# Reading a nanobody interface with Cse2/CasB

The starting design is a 113-residue nanobody (VHH) modelled against Cse2/CasB, a bacterial type I-E CRISPR-associated protein. All structures and binding outcomes here come from computation, not experiment.

Target sequence: MSENYGLQEHGLQGADGTALRRWHTSLDEQRGMRAQLRRVDKPEEVLMTEAFAHFLQRVPASWRTEQQLMASALVAAILPWVKTDDVGRSFASQLKGHEERPLMSEMRFKQLLKSRTPEEFYRRLLRAVRLLDGKVNLLSLTADILQWYREFYQGPERNPVNRLAVKWARDYYAA

Starting design: QVQLQESGGGLVQPGGSLRLSCAASGTIVGKTIMGWYRQAPGKERELVASIVPAGTAFYAESVEGRFTISRDNVKNTLYLQMNSLKPEDTAMYYCRDWIRKSWGQGTQVTVSS

This is the structural model for those sequences.
């Protein structure tokens, strides 16, 4: 495993990852809740749904804070579109794919990286998940959403090699 | 123009109970995420309880089992029922609308023997 990705499976680790996978798996039996989350046009609309209340009950308390609320809403709005938890590669690596021609074009990838608002990020990220036909590394994507939101509110990581854009570019171009 | 007005604070002995109210205008308490916060002297404000539009409530570990957040959508009022009060619950208590980013002016709760 790489040093920068000292995570065993890319993305969320430990109890946070277990809780998220359990919630996401529950959507297979909770089709009404999955549909409710998929119907939103903007991530803040998730906040009004019973499905989001259900999500909040299953995630760690730190995700329920006012500061984390929009990150949680982004996670809950995007992950219902993940059909298969495709582990083994990071989300950015999956966007490149295995072929010479990337699944997500370099222009679209750079636009996704330069999202300036949660609404822009949501729209572009949703298109990326759909491009992958919902075959997405669940925990990798979730960790990236949380980091994007942290950088949006608190500014970029001080060390440039730890910034989301750098991590994503490294993974995308190395694939 | 969201206005939030807390009431119901006071002086109470340990083990006692109080019910706080937060009357709201310019927002609808059942259609937003509402929270109760408290601030003890020399400390930062801390979240005590929150309630989402669907009615599910969440609590700080220090108050779970003792406090209950609720609302009355007809009166457009948020409540905090506080039971088994302890001296460490002494603080100014505030309600907040998380979406509109509004604070009330607070109501003082003092628990002392």
């Amino acid at each position: 495993m790489s040093e920068n990705y000292g995570l065993q499976e890319h993305g969320l680790q430990g109890a946070d990852g277990t809780a998220l996978r359990r919630w996401h798996t529950s959507l297979d039996e909770q089709r009404g809740m999955r549909a409710q989350l998929r119907r939103v046009d903007k991530p803040e609309e998730v906040l009004m749904t019973e499905a989001f209340a259900h999500f909040l009950q299953r995630v760690p308390a730190s995700w329920r804070t006012e500061q984390q609320l929009m990150a949680s809403a982004l996670v809950a709005a995007i992950l219902p579109w993940v059909k298969t938890d495709d582990v083994g590669r990071s989300f950015a690596s999956q966007l490149k794919g295995h072929e010479e021609r990337p699944l997500m074009s370099e222009m679209r990838f750079k636009q996704l990286l330069k999202s300036r608002t949660p609404e822009e990020f949501y729209r572009r990220l949703l298109r990326a998940v759909r491009l992958l036909d919902g075959k997405v590394n669940l925990l990798s994507l979730t960790a990236d959403i949380l980091q994007w939101y942290r950088e949006f509110y608190q500014g970029p990581e001080r060390n440039p090699v730890n910034r989301l854009a750098v991590k994503w570019a490294r993974d995308y171009y190395a694939a | 123009q969201v206005q939030l007005q807390e009431s119901g604070g006071g002086l109470v002995q340990p083990g006692g109970s109080l019910r706080l109210s937060c009357a709201a205008s310019g927002t609808i308490v059942g259609k937003t995420i509402m929270g109760w916060y408290r601030q003890a002297p020399g400390k930062e404000r801390e979240l005590v309880a929150s309630i989402v539009p669907a009615g599910t409530a969440f609590y700080a570990e220090s108050v779970e089992g003792r406090f209950t957040i609720s609302r009355d959508n007809v009166k457009n009022t948020l409540y905090l029922q506080m039971n088994s009060l302890k001296p460490e619950d002494t603080a100014m208590y505030y309600c907040r609308d998380w979406i509109r980013k509004s604070w009330g002016q607070g109501t003082q709760v003092t628990v002392s023997s």

Numbering runs sequentially along each chain, not by an antibody scheme. The binder's CDR2 lies against helical parts of the target, with P53 on target M48, T56 on Q57, and F58 on L56, Q57 and R64. Binder I33, in CDR1, touches target L47 and L69. In CDR3, W98 covers target R64, T65, E66 and L69, while I99 meets L47. Target E66, in a loop, forms salt bridges with binder R96 and K101 and a hydrogen bond with framework Y37.

Each trial mutates the baseline, the best design so far.

## Trial 1: F58Y

Q: Binder F58 rests against target L56, Q57 and R64. Does the F58Y variant hold the target more tightly?

A: Seemingly not; its predicted grip loosens, and no reliable pose emerges. Tyrosine adds only a hydroxyl, which may be hard to accommodate here. F58 stays.

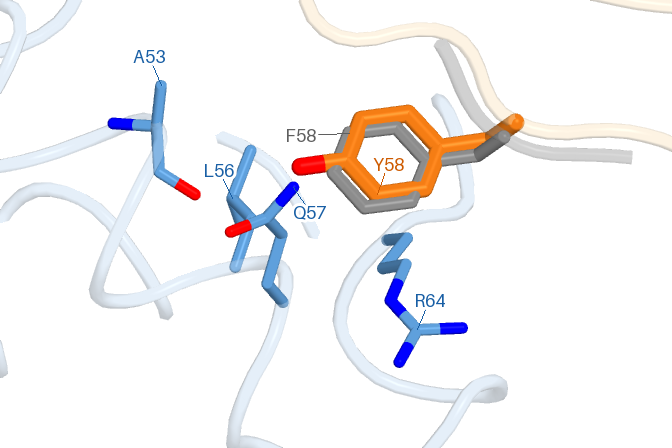
F58Y near target A53, L56, Q57 and R64, with the old side chain gray, the new one orange and target residues blue. Dashes in these pictures mark polar contacts in a single prediction; some don't hold up in repeat predictions, and the text doesn't count them.

## Trial 2: A54V

Q: Binder A54, in CDR2, only grazes target T49, E50 and A53. Does A54V leave binding intact?

A: Yes, and it greatly improves predicted binding. Valine settles against target T49 and E50, its added methyl groups probably filling space that alanine leaves empty. A54V joins the baseline.

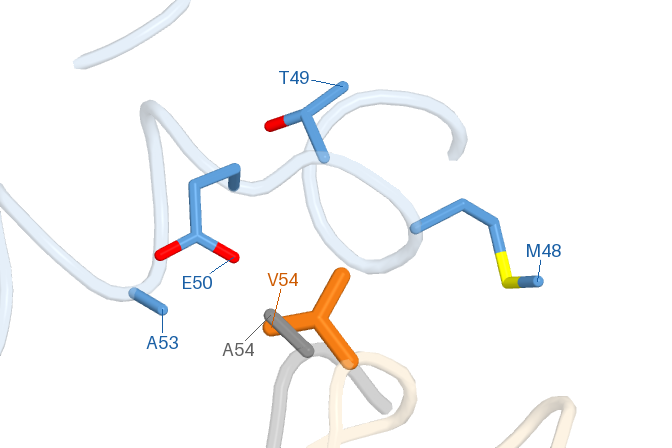
A54V near target M48, T49, E50 and A53.

## Trial 3: W98E

Q: Binder W98 spreads over target R64, T65, E66 and L69. In which direction does W98E push binding?

A: Steeply downward in the prediction, with no dependable pose. Glutamate probably suffers both from losing nonpolar contact with target L69 and from bringing negative charge close to E66. W98 remains.

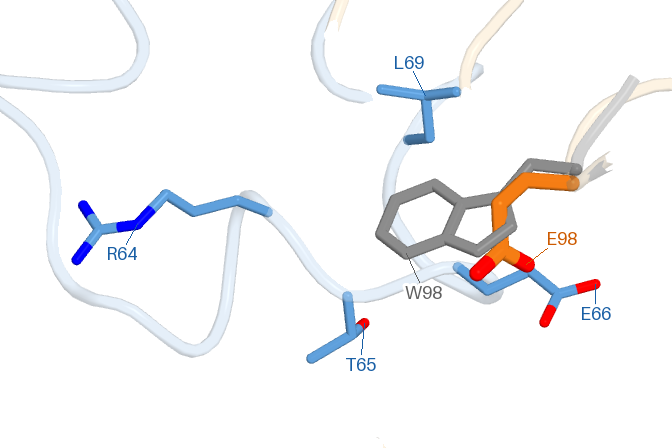
W98E laid onto the earlier design's pose, with target R64, T65, E66 and L69.

## Trial 4: V52R

Q: Binder V52, in CDR2, lightly brushes target A53 and L56. Which binds more tightly, the V52R variant or the baseline?

A: The baseline, by a wide predicted margin. The variant cannot be placed reliably; a long, charged side chain may fit poorly beside these nonpolar residues.

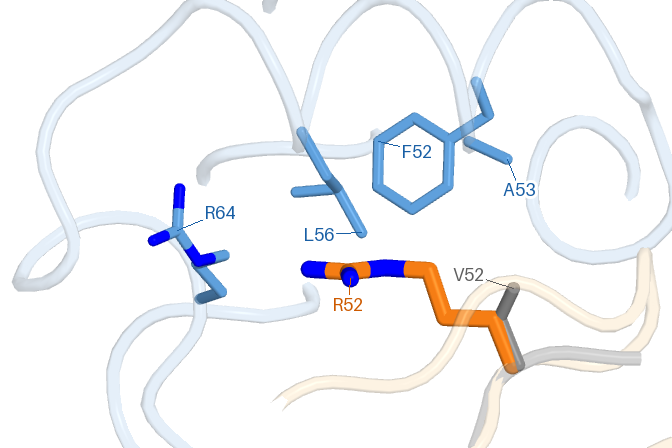
V52R laid onto the earlier design's pose, with target F52, A53, L56 and R64.

## Trial 5: F58V

Q: The ring of binder F58 contacts target L56, Q57 and R64. How does F58V change binding?

A: It severely erodes predicted binding and leaves the pose uncertain. Valine is hydrophobic too, but probably too short to span the same surface. The baseline stands.

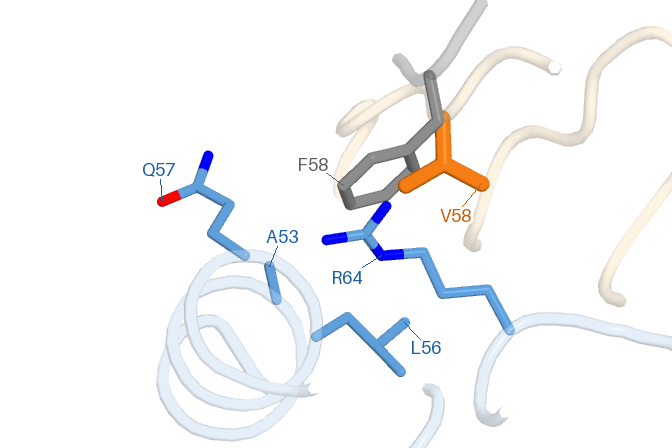
F58V near target A53, L56, Q57 and R64.

## Trial 6: W98M+K101R

Q: Binder W98 touches target R64, T65, E66 and L69, and binder K101 forms a salt bridge with E66. Does W98M+K101R hold the target more tightly?

A: Seemingly yes; predicted binding improves. M98 gives up target R64 but keeps T65, E66 and L69. R101 trades the salt bridge for a hydrogen bond to the E66 backbone and reaches target Y153, while binder I99 gains target L69 and M70. Flexible methionine and far-reaching arginine may let CDR3 settle more closely, though neither can be credited alone. Both enter the baseline.

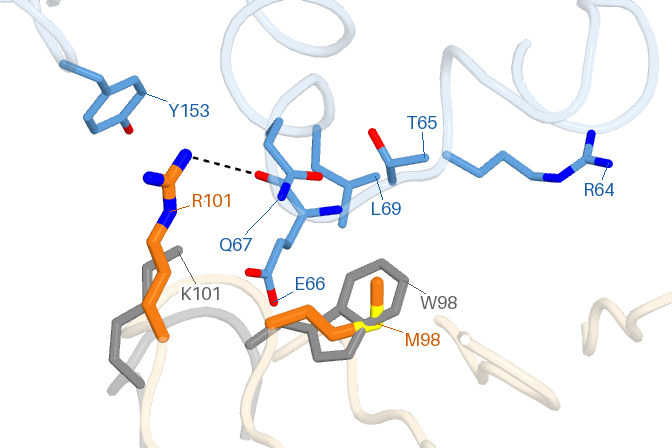
W98M+K101R near target R64, T65, E66, Q67, L69 and Y153.

## Trial 7: P53A+R96G

Q: Binder P53 now sits against target L47 and M48, and binder R96 pairs with target E66. Does P53A+R96G leave binding intact?

A: No, it badly impairs predicted binding, and no convincing pose results. The pair removes a rigid hydrophobic ring and a positive charge; either loss could be responsible. Neither mutation is kept.

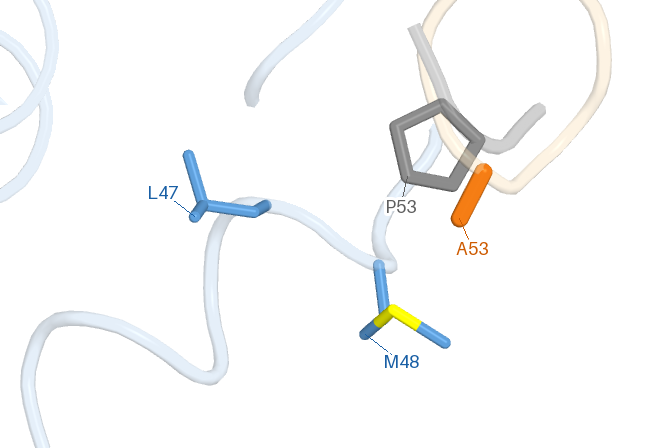
P53A near target L47 and M48.

## Trial 8: G30W+V54T

Q: Binder G30, in CDR1, skims target M48, while V54 contacts target T49 and E50. In which direction does G30W+V54T push binding?

A: Sharply downward, by prediction, with the pose unresolved. Tryptophan may crowd the site or strain CDR1, and threonine makes a nonpolar contact more polar. Their effects cannot be separated, and both are dropped.

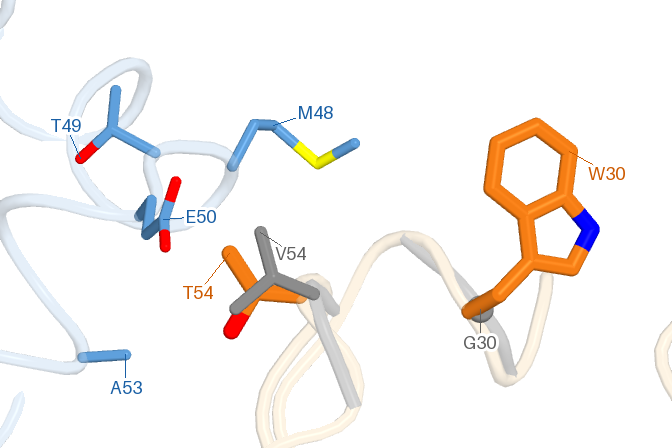
G30W+V54T laid onto the earlier design's pose, with target M48, T49, E50 and A53.

## Trial 9: V54I

Q: Binder V54 nestles against target T49 and E50. Which binds more tightly, the V54I variant or the baseline?

A: The baseline is predicted to bind far better, and the variant finds no trustworthy pose. Isoleucine is just one carbon larger, which suggests that valine already fills the available room.

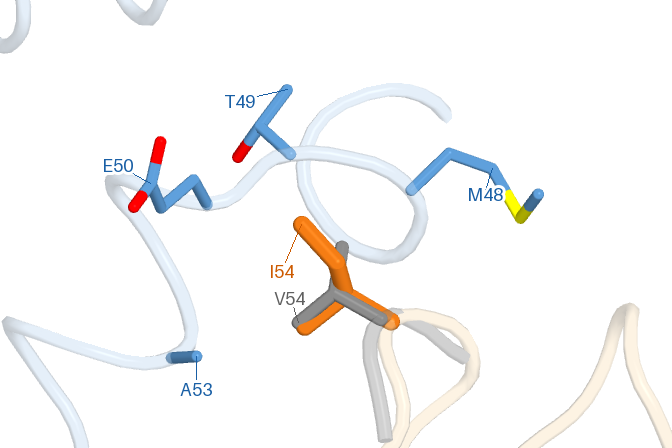
V54I near target M48, T49, E50 and A53.

## Trial 10: R101M

Q: Binder R101 hydrogen-bonds to the backbone of target E66 and leans on Y153. How does R101M change binding?

A: It erodes predicted binding heavily, leaving no reliable placement. Methionine is long but has no charge or side-chain hydrogen-bond donor, so length alone seems insufficient. R101 stays.

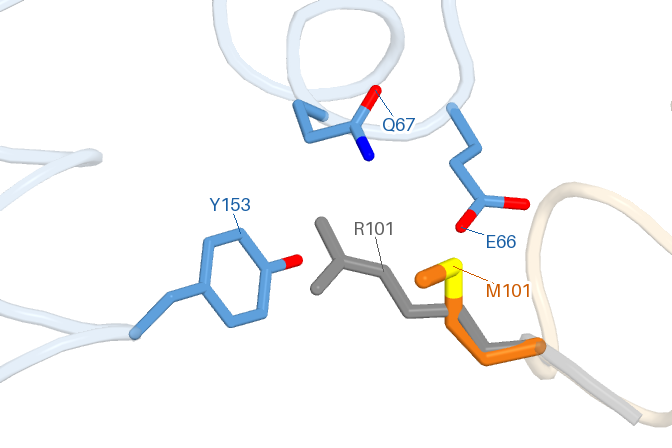
R101M laid onto the earlier design's pose, with target E66, Q67 and Y153.

## Trial 11: V54L

Q: Binder V54 meets target T49 and E50. Does the V54L variant hold the target more tightly?

A: Seemingly not; its predicted grip loosens drastically and its pose is doubtful. Leucine, like isoleucine, probably overfills the space despite a different branching pattern. Valine is retained.

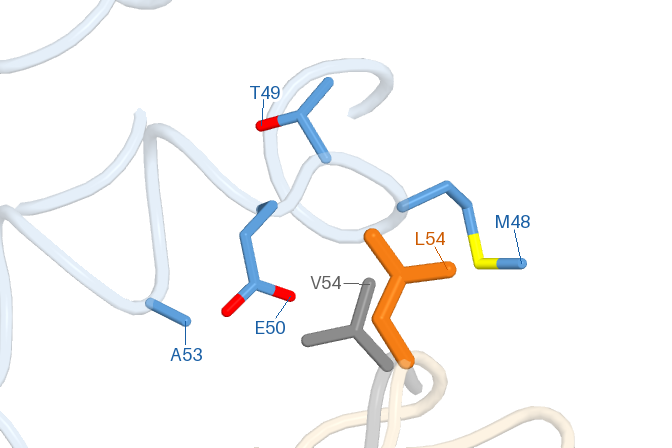
V54L near target M48, T49, E50 and A53.

## Trial 12: F58T

Q: Binder F58 lies across target L56, Q57 and R64. Does F58T leave binding intact?

A: No, predicted binding is severely impaired, with no settled pose. Threonine is both small and polar, and probably cannot replace the ring's broad contact. The baseline is unchanged.

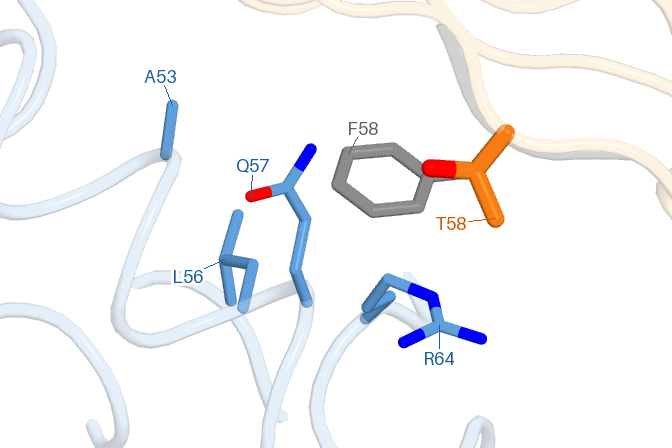
F58T laid onto the earlier design's pose, with target A53, L56, Q57 and R64.

## Trial 13: F58L+R96Y

Q: Binder F58 covers target L56, Q57 and R64, and R96 forms a salt bridge with target E66. In which direction does F58L+R96Y push binding?

A: Far downward in the model, which offers no credible pose. Leucine lacks the flat ring and tyrosine lacks the charge, so either may contribute. Neither is carried forward.

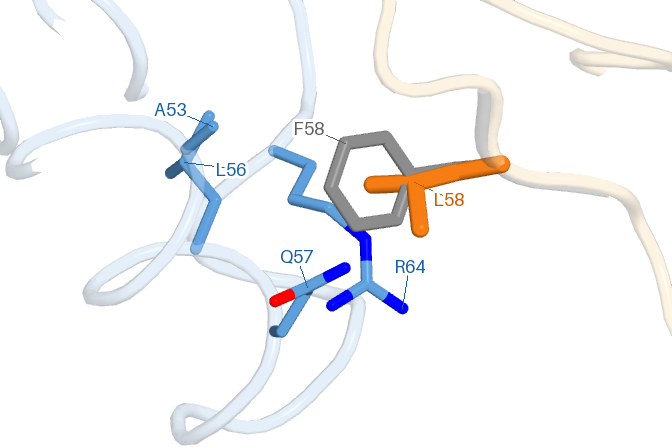
F58L laid onto the earlier design's pose, with target A53, L56, Q57 and R64.

## Trial 14: R101V

Q: Binder R101 reaches the target's E66 backbone and Y153. Which binds more tightly, the R101V variant or the baseline?

A: The baseline, with a large predicted lead; the variant's placement is uncertain. Valine lacks the polar tip, as methionine does, and is probably also too short.

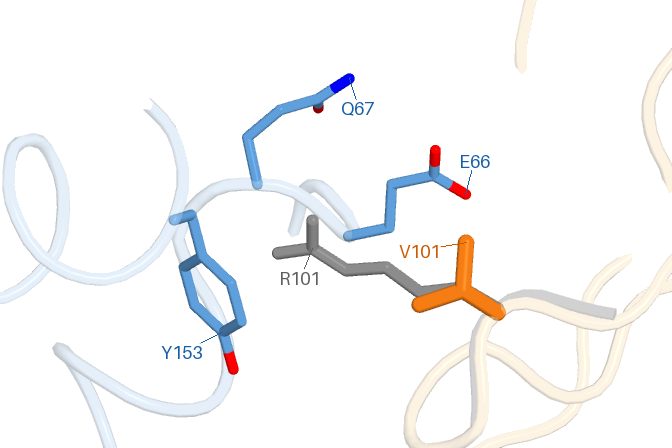
R101V laid onto the earlier design's pose, with target E66, Q67 and Y153.

## Trial 15: T56V

Q: Binder T56 now touches target A53 and Q57. How does T56V change binding?

A: It erodes predicted binding greatly. V56 keeps target A53 but loses Q57, and binder M98 loses target T65, although R101 gains closer contact and a salt bridge with E66. Threonine's hydroxyl may suit the polar Q57 better than a methyl group, but these contacts do not fully explain so large a drop. T56 stays.

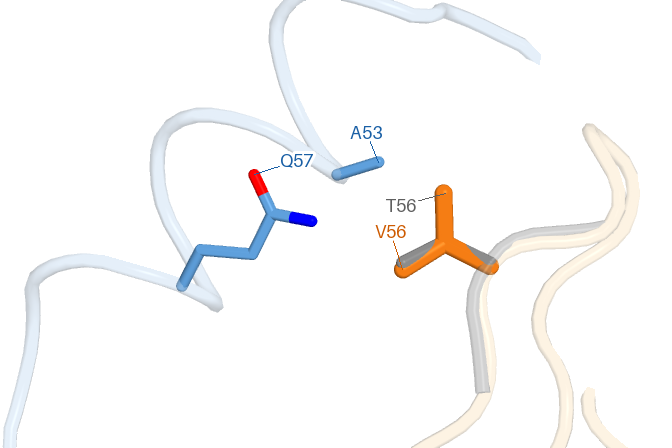
T56V near target A53 and Q57.

## Trial 16: I33V

Q: Binder I33 now contacts target L69. Does the I33V variant hold the target more tightly?

A: Seemingly yes; predicted binding strengthens. V33 still touches target L69, so the contacts do not explain the gain, though a smaller side chain might ease crowding. I33V joins the baseline.

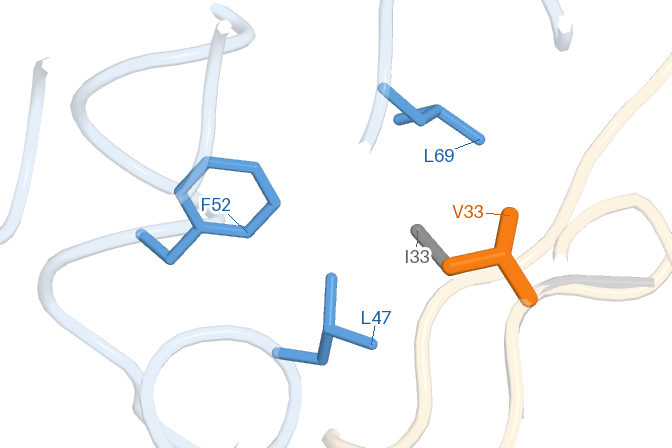
I33V near target L47, F52 and L69.

## Trial 17: V52S+R101W

Q: Binder V52 makes slight contact with target A53 and L56, while R101 engages the target's E66 backbone and Y153. Does V52S+R101W leave binding intact?

A: No, predicted binding falls a long way, and no pose is dependable. Losing the positive charge at 101 fits the earlier results there, but serine may share the blame. Both mutations are discarded.

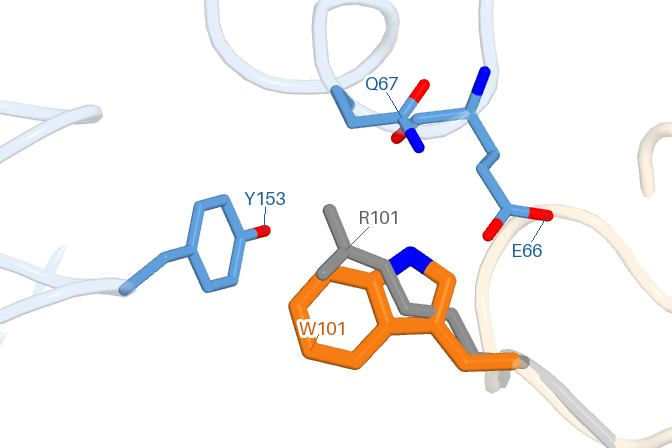
R101W laid onto the earlier design's pose, with target E66, Q67 and Y153.

## Trial 18: V52W+F58L

Q: Binder V52 brushes target A53 and L56, and F58 rests on target L56, Q57 and R64. In which direction does V52W+F58L push binding?

A: Strongly downward, as computed, without a reliable pose. A new ring at 52 apparently cannot make up for the one lost at 58, and may itself clash. The baseline holds.

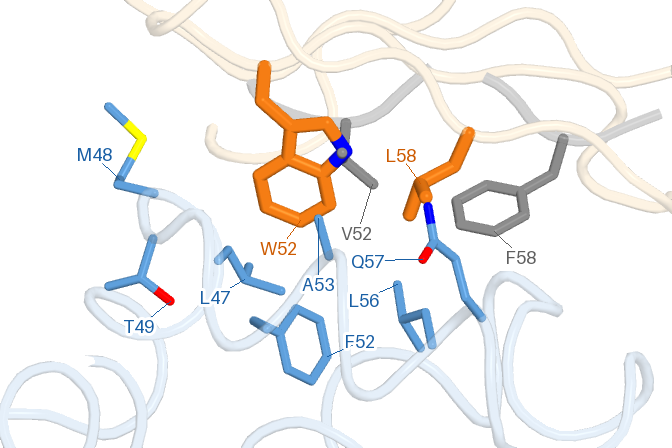
V52W+F58L near target L47, M48, T49, F52, A53, L56 and Q57.

## What this target wants

The best design carries I33V+A54V+W98M+K101R. It is predicted to bind far better than the start, and its interface is modelled with confidence.

Final design: QVQLQESGGGLVQPGGSLRLSCAASGTIVGKTVMGWYRQAPGKERELVASIVPVGTAFYAESVEGRFTISRDNVKNTLYLQMNSLKPEDTAMYYCRDMIRRSWGQGTQVTVSS

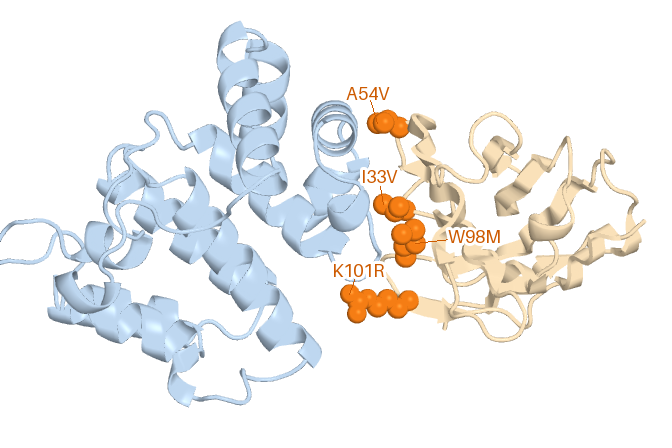
The final complex, target pale blue and binder pale orange, with side chains that differ from the start as orange spheres.

In CDR2, the predictions favor a precise fit. Binder position 54 does best with valine against target T49 and E50: alanine seems too small, isoleucine and leucine too large. Position 58 favors phenylalanine across target L56, Q57 and R64, and position 56 favors threonine over valine beside target A53 and Q57.

Around target E66, the predictions favor positive charges and hydrogen-bond donors. Binder R96 supplies the salt bridge, Y37 a hydrogen bond, and R101 a backbone hydrogen bond plus contact with target Y153. The target's L47, M48, L69 and M70 are met by nonpolar binder residues V33, P53, M98 and I99, with K31 also resting on M48. Of these positions, 53 and 96 change only in paired mutations, and 31, 37 and 99 are never varied, so their preferences are less certain.

The predictions argue against arginine at binder position 52, anything larger than valine at 54, shrinking or hydroxylating the ring at 58, an acidic residue at 98, and a nonpolar one at 101.